Minibinder substitutions against a Luteimonas CdiI immunity protein

The target is a CdiI immunity protein domain-containing protein from Luteimonas.

Target sequence: MSDFPALRNFLSAYFHQDWAVEHDTPGAVVDYFVEGESALQVAQLRDEIARLLEQGLDEDELAGQVRDLGSEYDPSLDGGNYQEWLRDIEERLTA

Starting binder sequence: PSLEELKQIAIKEILETFSDVREIAMELIKAAKNKEEAKEILKEIRRKAYRDIFELETNGVLDKEEVEKALEKFEEEAEKAVELIKKLQ

Co-folded model of the target and the binder:
Amino acid sequence: MSDFPALRNFLSAYFHQDWAVEHDTPGAVVDYFVEGESALQVAQLRDEIARLLEQGLDEDELAGQVRDLGSEYDPSLDGGNYQEWLRDIEERLTA
Amino acid sequence: PSLEELKQIAIKEILETFSDVREIAMELIKAAKNKEEAKEILKEIRRKAYRDIFELETNGVLDKEEVEKALEKFEEEAEKAVELIKKLQ
Repeated sequence: MSDFPALRNFLSAYFHQDWAVEHDTPGAVVDYFVEGESALQVAQLRDEIARLLEQGLDEDELAGQVRDLGSEYDPSLDGGNYQEWLRDIEERLTA
Repeated sequence: PSLEELKQIAIKEILETFSDVREIAMELIKAAKNKEEAKEILKEIRRKAYRDIFELETNGVLDKEEVEKALEKFEEEAEKAVELIKKLQ
């Protein structure tokens, strides 16, 4: 938990329990974060996602970590998985 | 002021702000032209609330557990605005 403060802040604030009432897609949530946060915050989030992905966690472990950091979005509902979702976020933060 | 005094002031201000934010958000959402405008209003209120609470953690005023409690209290009030948005056409 304390190892991923920017990711915790991002997931809890943006992928909260009612995120789908406020946003049409998970990608729209990420775009909204980028539009409203500083370049430093965006870079910190990207670095933390890369670090989490480097841990080599399996899907169940990764889902548990991401949920514990505050995410209420489950990418399996859209036919994906947590590793793919986190990589997509990382790519959006780089563009 | 001491760290404890700053913490109590911050907690009190957060709780008062959430009550005021809820009332203001409900009025703004009722005045919104449509569901999309109401969503924009709530998103901006949420972004500001979370930013303010996390800044207190960064500044050492609140610890992690206190931040989580403050966020839970904010979300209790924000849920009322969410329910109103769901009923807009």

All structures and outcomes here are computed predictions, and none has been checked by experiment.

Trial 1 makes K64E and E79R in the starting binder, and the modelled interface improves. Both lie in helix 3. E79 sits near the like charge of target D18, whereas R79 forms a salt bridge with it. Position 64 only grazes target R8, before and after. Turning repulsion into attraction is the likely benefit, though the substitutions are not tested separately. This design becomes the template, the best so far, on which the next trial builds.

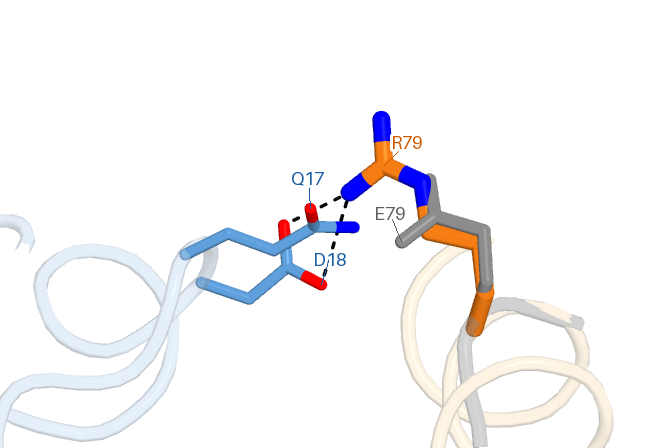
E79R near target Q17 and D18, with the old side chain in gray, the new one in orange and target residues in blue. Throughout, dashed lines are the polar contacts of just the one model drawn; the text goes by what most predictions agree on, which may be fewer bonds.

Trial 2, K39M in helix 2, is predicted to be damaging. Lysine donates a hydrogen bond to the backbone of target V21, which methionine cannot do, and M39 rests against target E22 instead. Binder L42 also loses touch with E22, and binder K43 loses a backbone hydrogen bond to target Y32. A charged side chain may suit this acidic region better. The template keeps K39.

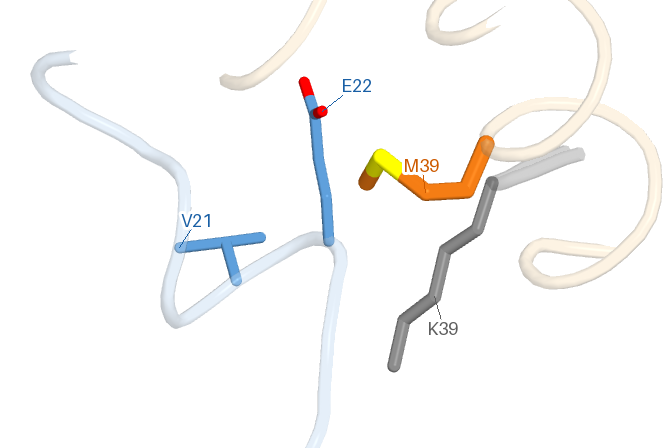
K39M beside target V21 and E22.

With R47K in trial 3, the modelled interface deteriorates. From helix 2, R47 hydrogen bonds to target Y14 and the backbone of Y32, and lies against Y32 and G36. Lysine keeps the charge but only brushes these residues. The site seems to need the reach and multiple donors of arginine's guanidinium group, so R47 stays.

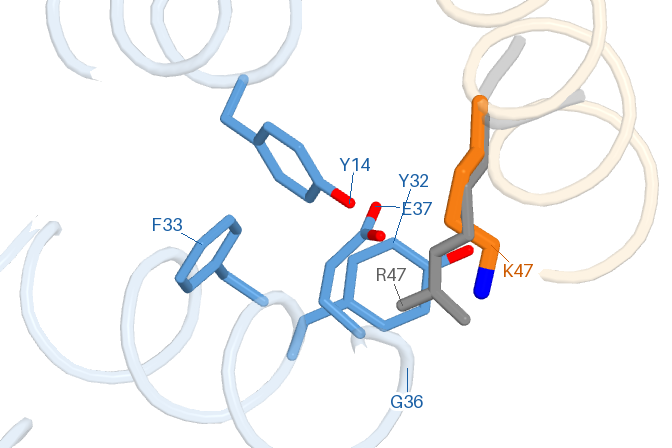
R47K among target Y14, Y32, F33, G36 and E37.

Trial 4 combines K43R and Y50N in helix 2 and is predicted to be damaging. R43 retains the lysine's contacts with target E22, H23 and Y32 and adds a hydrogen bond to the E22 backbone. N50 gains a hydrogen bond to the backbone of target A13 but gives up the tyrosine's packing against S12. Losing the ring is a plausible cost, although the pairing leaves this open. Neither substitution is kept.

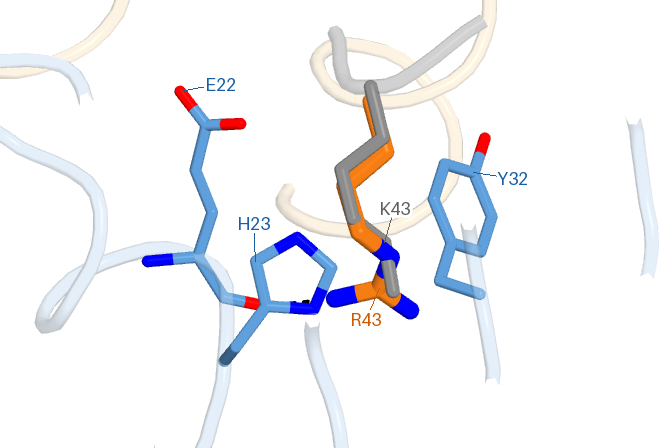
K43R beside target E22, H23 and Y32.

In trial 5, Y50Q and R79L make the modelled interface deteriorate sharply. Q50 likewise bonds to the backbone of target A13 and loses S12. L79 has no lasting contact, so the salt bridge to target D18 disappears. Either loss could contribute, and the template is unchanged.

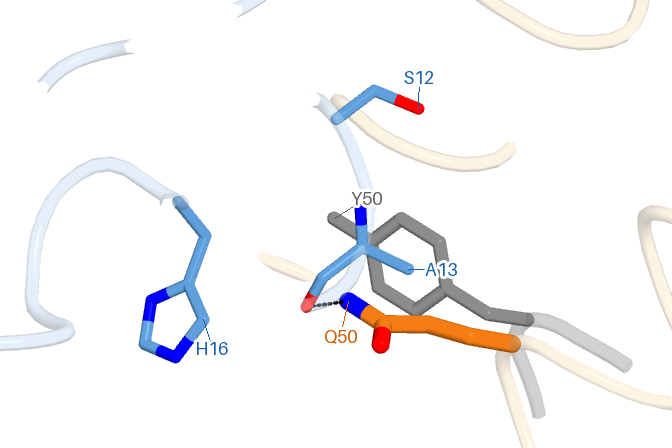
Y50Q near target S12, A13 and H16.

Trial 6, F54L with E68D, is predicted to be severely damaging. F54 in helix 2 covers target R8 and N9, while the smaller leucine reaches only N9. D68 in helix 3 gains a salt bridge to R8, but binder R79 loses its bridge to target D18. The new ion pair apparently cannot make up for these losses, and both substitutions are dropped.

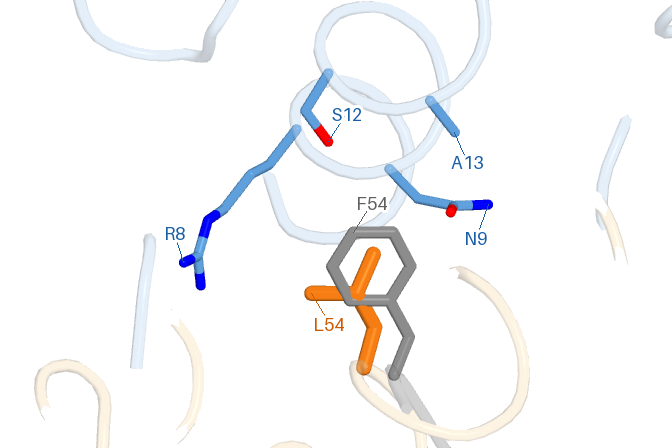
F54L near target R8, N9, S12 and A13.

Trial 7 introduces T58D and L71Q, and the modelled interface improves. Position 58 in helix 2 has no stable target contact with either residue. In helix 3, L71 also has none, but Q71 hydrogen bonds to target S12. Binder Y50 leaves S12, while binder F54 gains contact with target A13. Giving the serine a polar partner may explain the gain, though T58D could share in it. Both enter the template.

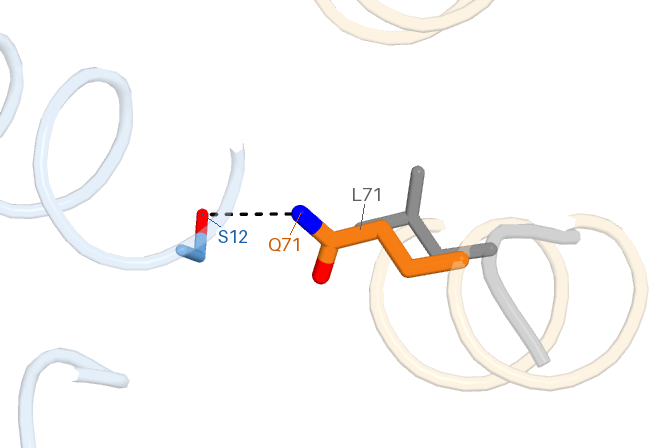
L71Q beside target S12.

R46S, in trial 8, is predicted to be highly damaging. R46 in helix 2 lies against target H16, hydrogen bonds to it and forms a salt bridge with target E22. Serine manages only a hydrogen bond to E22. It presumably lacks the length and charge to hold both partners, and the template retains R46.

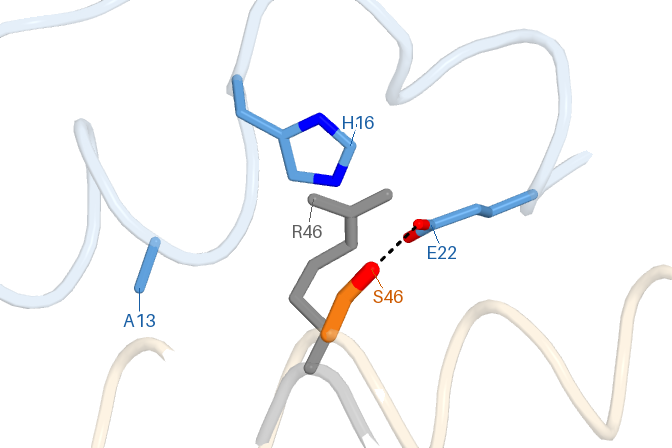
R46S with target A13, H16 and E22.

The modelled interface deteriorates greatly in trial 9, which pairs K43Y with E44M in helix 2. Y43 finds hydrogen bonds to target E22 and H23 but lacks the lysine's backbone bond to target Y32. M44 loses the glutamate's hydrogen bonds to Y32, and binder R47 loses its bond to the Y32 backbone. Disruption of this network probably outweighs the new contacts. Neither substitution is adopted.

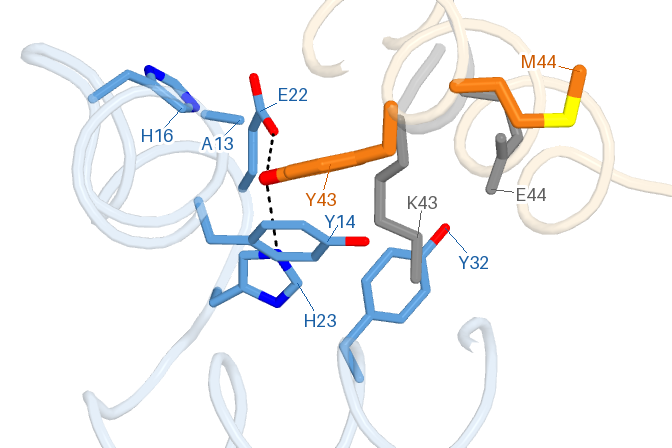
K43Y and E44M near target Y14, E22, H23 and Y32, with the old binder laid onto the new pose.

Trial 10 tests E57V and Q71D, which are predicted to be very damaging together. V57 in helix 2 touches target P5 but forfeits the glutamate's salt bridge with target R8. D71 still meets target S12, without the glutamine's hydrogen bond. Binder E64 picks up a bridge to R8, yet this evidently does not compensate. Either lost polar contact may matter, and the template stands.

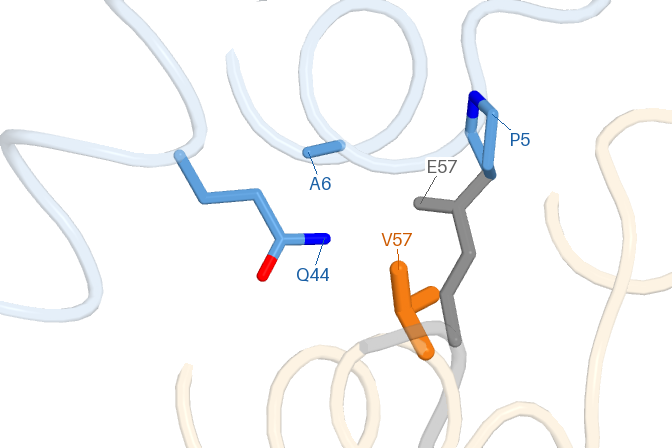
E57V near target P5, A6 and Q44, with the old binder laid onto the new pose.

In trial 11, K86E near the end of helix 3 is predicted to be tolerated. The lysine skims target V21, and the glutamate sits more closely against it. Charge seems to matter little beside this nonpolar residue. With no clear gain, K86 remains.

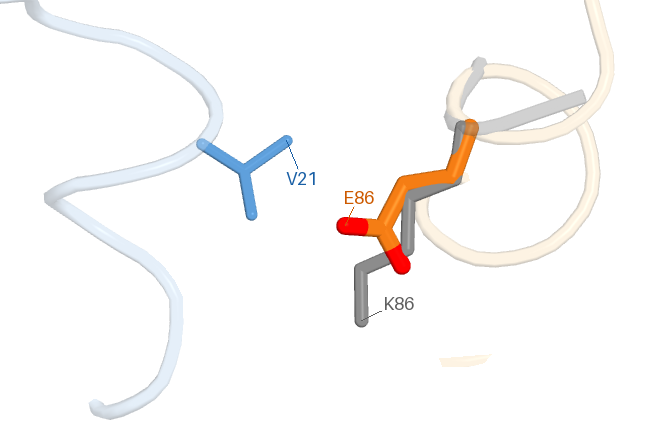
K86E beside target V21.

Trial 12, L42Q in helix 2, is predicted to be advantageous. Both side chains lie against target E22, and binder K39 loses its hydrogen bond to the target V21 backbone, so the contacts do not explain the gain. A polar amide may simply be a better neighbor for a carboxylate. Q42 joins the template.

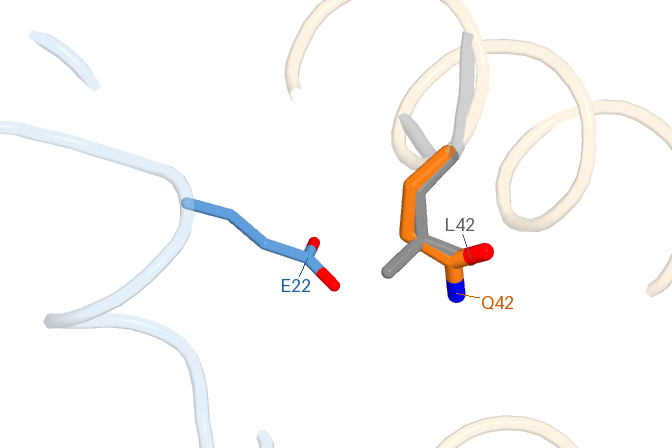
L42Q beside target E22.

Trial 13 combines the reversal Q42L with A70L, and the modelled interface deteriorates. L42 still touches target E22, and position 70 in helix 3 stays out of contact. Binder K39 recovers its bond to target V21, while binder E44 loses a hydrogen bond to target Y32. The result fits a preference for glutamine over leucine at 42, although A70L may contribute. The template keeps Q42 and A70.

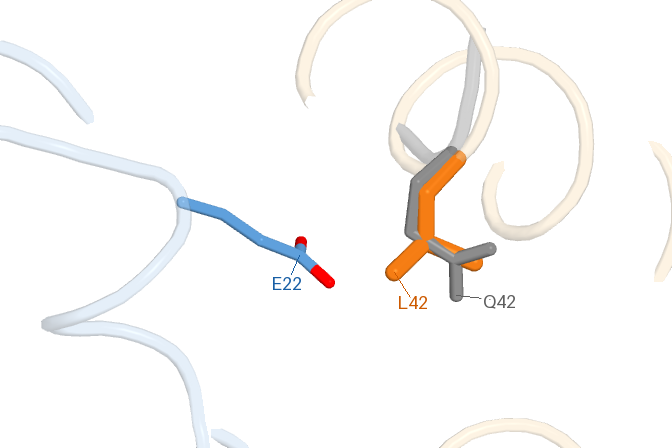
Q42L beside target E22.

Y50F, in trial 14, leaves the modelled interface essentially unchanged. Phenylalanine rests on target A13 just as tyrosine does, so the hydroxyl appears dispensable. Taken with the asparagine and glutamine trials, this suggests that the ring is the useful part. Y50 is retained.

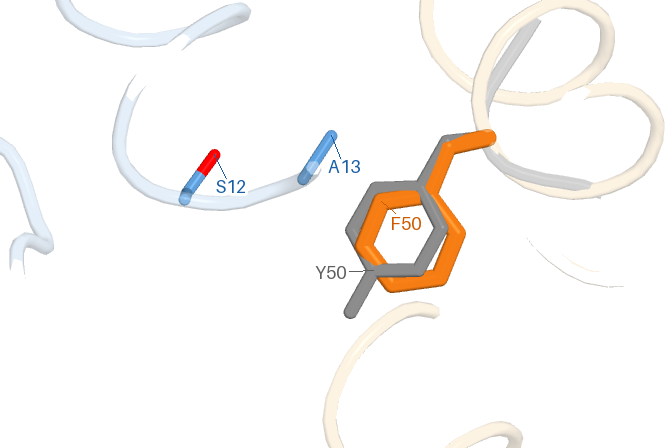
Y50F near target S12 and A13.

With R46Y in trial 15, the modelled interface deteriorates markedly. Tyrosine stays against target H16 and hydrogen bonds to target D18, but the hydrogen bond to H16 and the salt bridge to target E22 are gone. Since serine also fares badly, bulk alone seems no replacement for arginine's charge and donors. R46 stays.

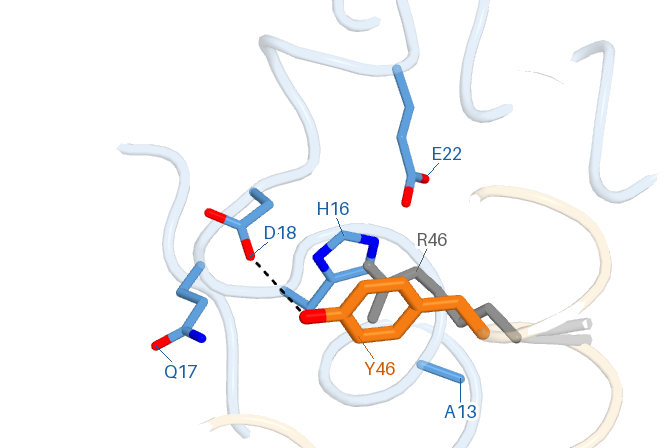
R46Y among target A13, H16, Q17, D18 and E22.

Trial 16, V61I in the loop between helices 2 and 3, is predicted to be tolerated. Neither residue makes a lasting target contact, and a hydrogen bond lost between binder E44 and target Y32 has no evident cost here. The template keeps V61.

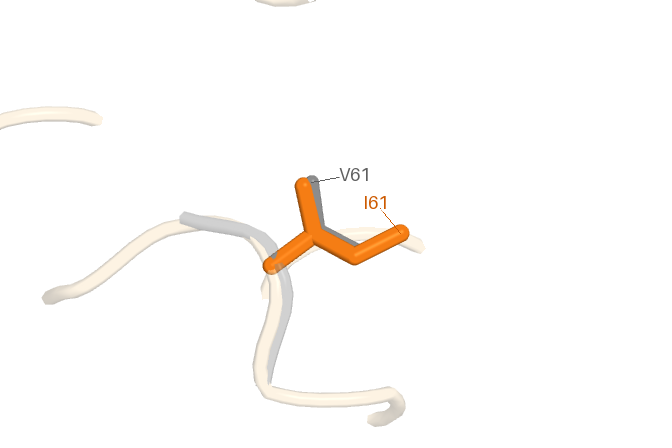
V61I, with no target residue close enough to be drawn.

In trial 17, I85V in helix 3 is predicted to be advantageous. Isoleucine only grazes target V21, whereas valine settles against it, and binder K39 gains a salt bridge with target D24. The smaller side chain may allow a closer nonpolar fit. V85 is carried into the template.

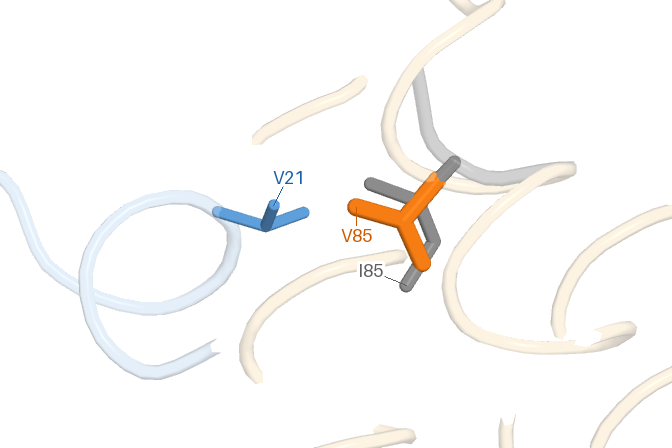
I85V beside target V21.

Trial 18, R51K in helix 2, is predicted to be tolerated. R51 hydrogen bonds to the backbone of target G36 and forms a salt bridge with E37, while lysine makes only glancing contact with either. Those bonds apparently add little, or the retained charge is enough. R51 remains.

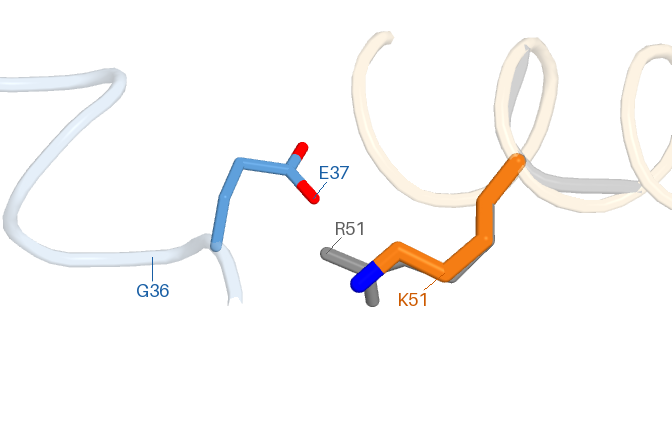
R51K near target G36 and E37.

Trial 19 brings Q42Y and R47W, and the modelled interface deteriorates drastically. The binder can no longer be placed reliably, so its new contacts are unknown. Tryptophan is unlikely to reproduce the arginine's hydrogen bonds to target Y14 and Y32, and tyrosine adds bulk where Q42 meets target E22, but their effects cannot be separated. Both are discarded.

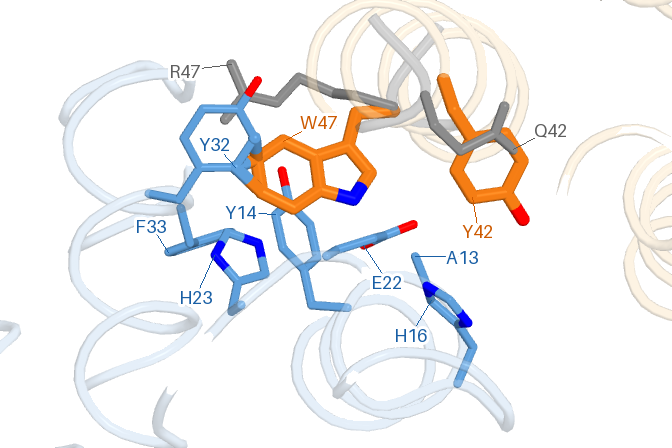
R47W and Q42Y near target Y14, H16, E22, H23 and Y32.

The best design overall is the template from trial 17, carrying L42Q, T58D, K64E, L71Q, E79R and I85V. Its interface is confidently modelled and is predicted to be much better than that of the starting binder.

Final binder sequence: PSLEELKQIAIKEILETFSDVREIAMELIKAAKNKEEAKEIQKEIRRKAYRDIFELEDNGVLDEEEVEKAQEKFEEEARKAVELVKKLQ

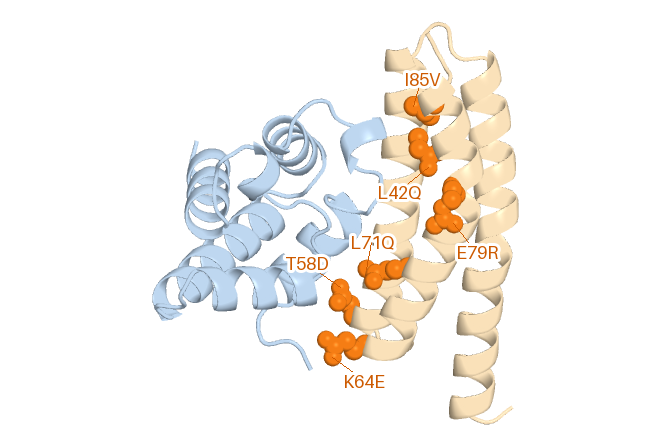
The final complex, with the target in pale blue, the binder in pale orange and side chains that differ from the start as orange spheres.

The predictions favor a binder whose helix 2 presents arginine at 46, for target H16 and E22, and at 47, for target Y14, Y32 and G36. Serine or tyrosine at 46 and lysine at 47 are each damaging alone. Near target E22 and D24, lysine is preferred to methionine at binder position 39, and glutamine to leucine at 42. Paired trials give weaker support for keeping binder K43 and E44 at target Y32, aromatic rings at 50 and 54 over target A13 and N9, and E57 opposite target R8.

On helix 3, the predictions favor valine at 85 against target V21 and, less certainly, glutamine at 71 for target S12. Avoiding an acid at 79, near target D18, also looks useful, although R79 has no steady contact in the final model. Binder positions 51, 61 and 86 accept the substitutions tried. The main things to avoid are removing the central arginines, shrinking the aromatic rings and replacing bonded polar side chains with hydrophobic ones.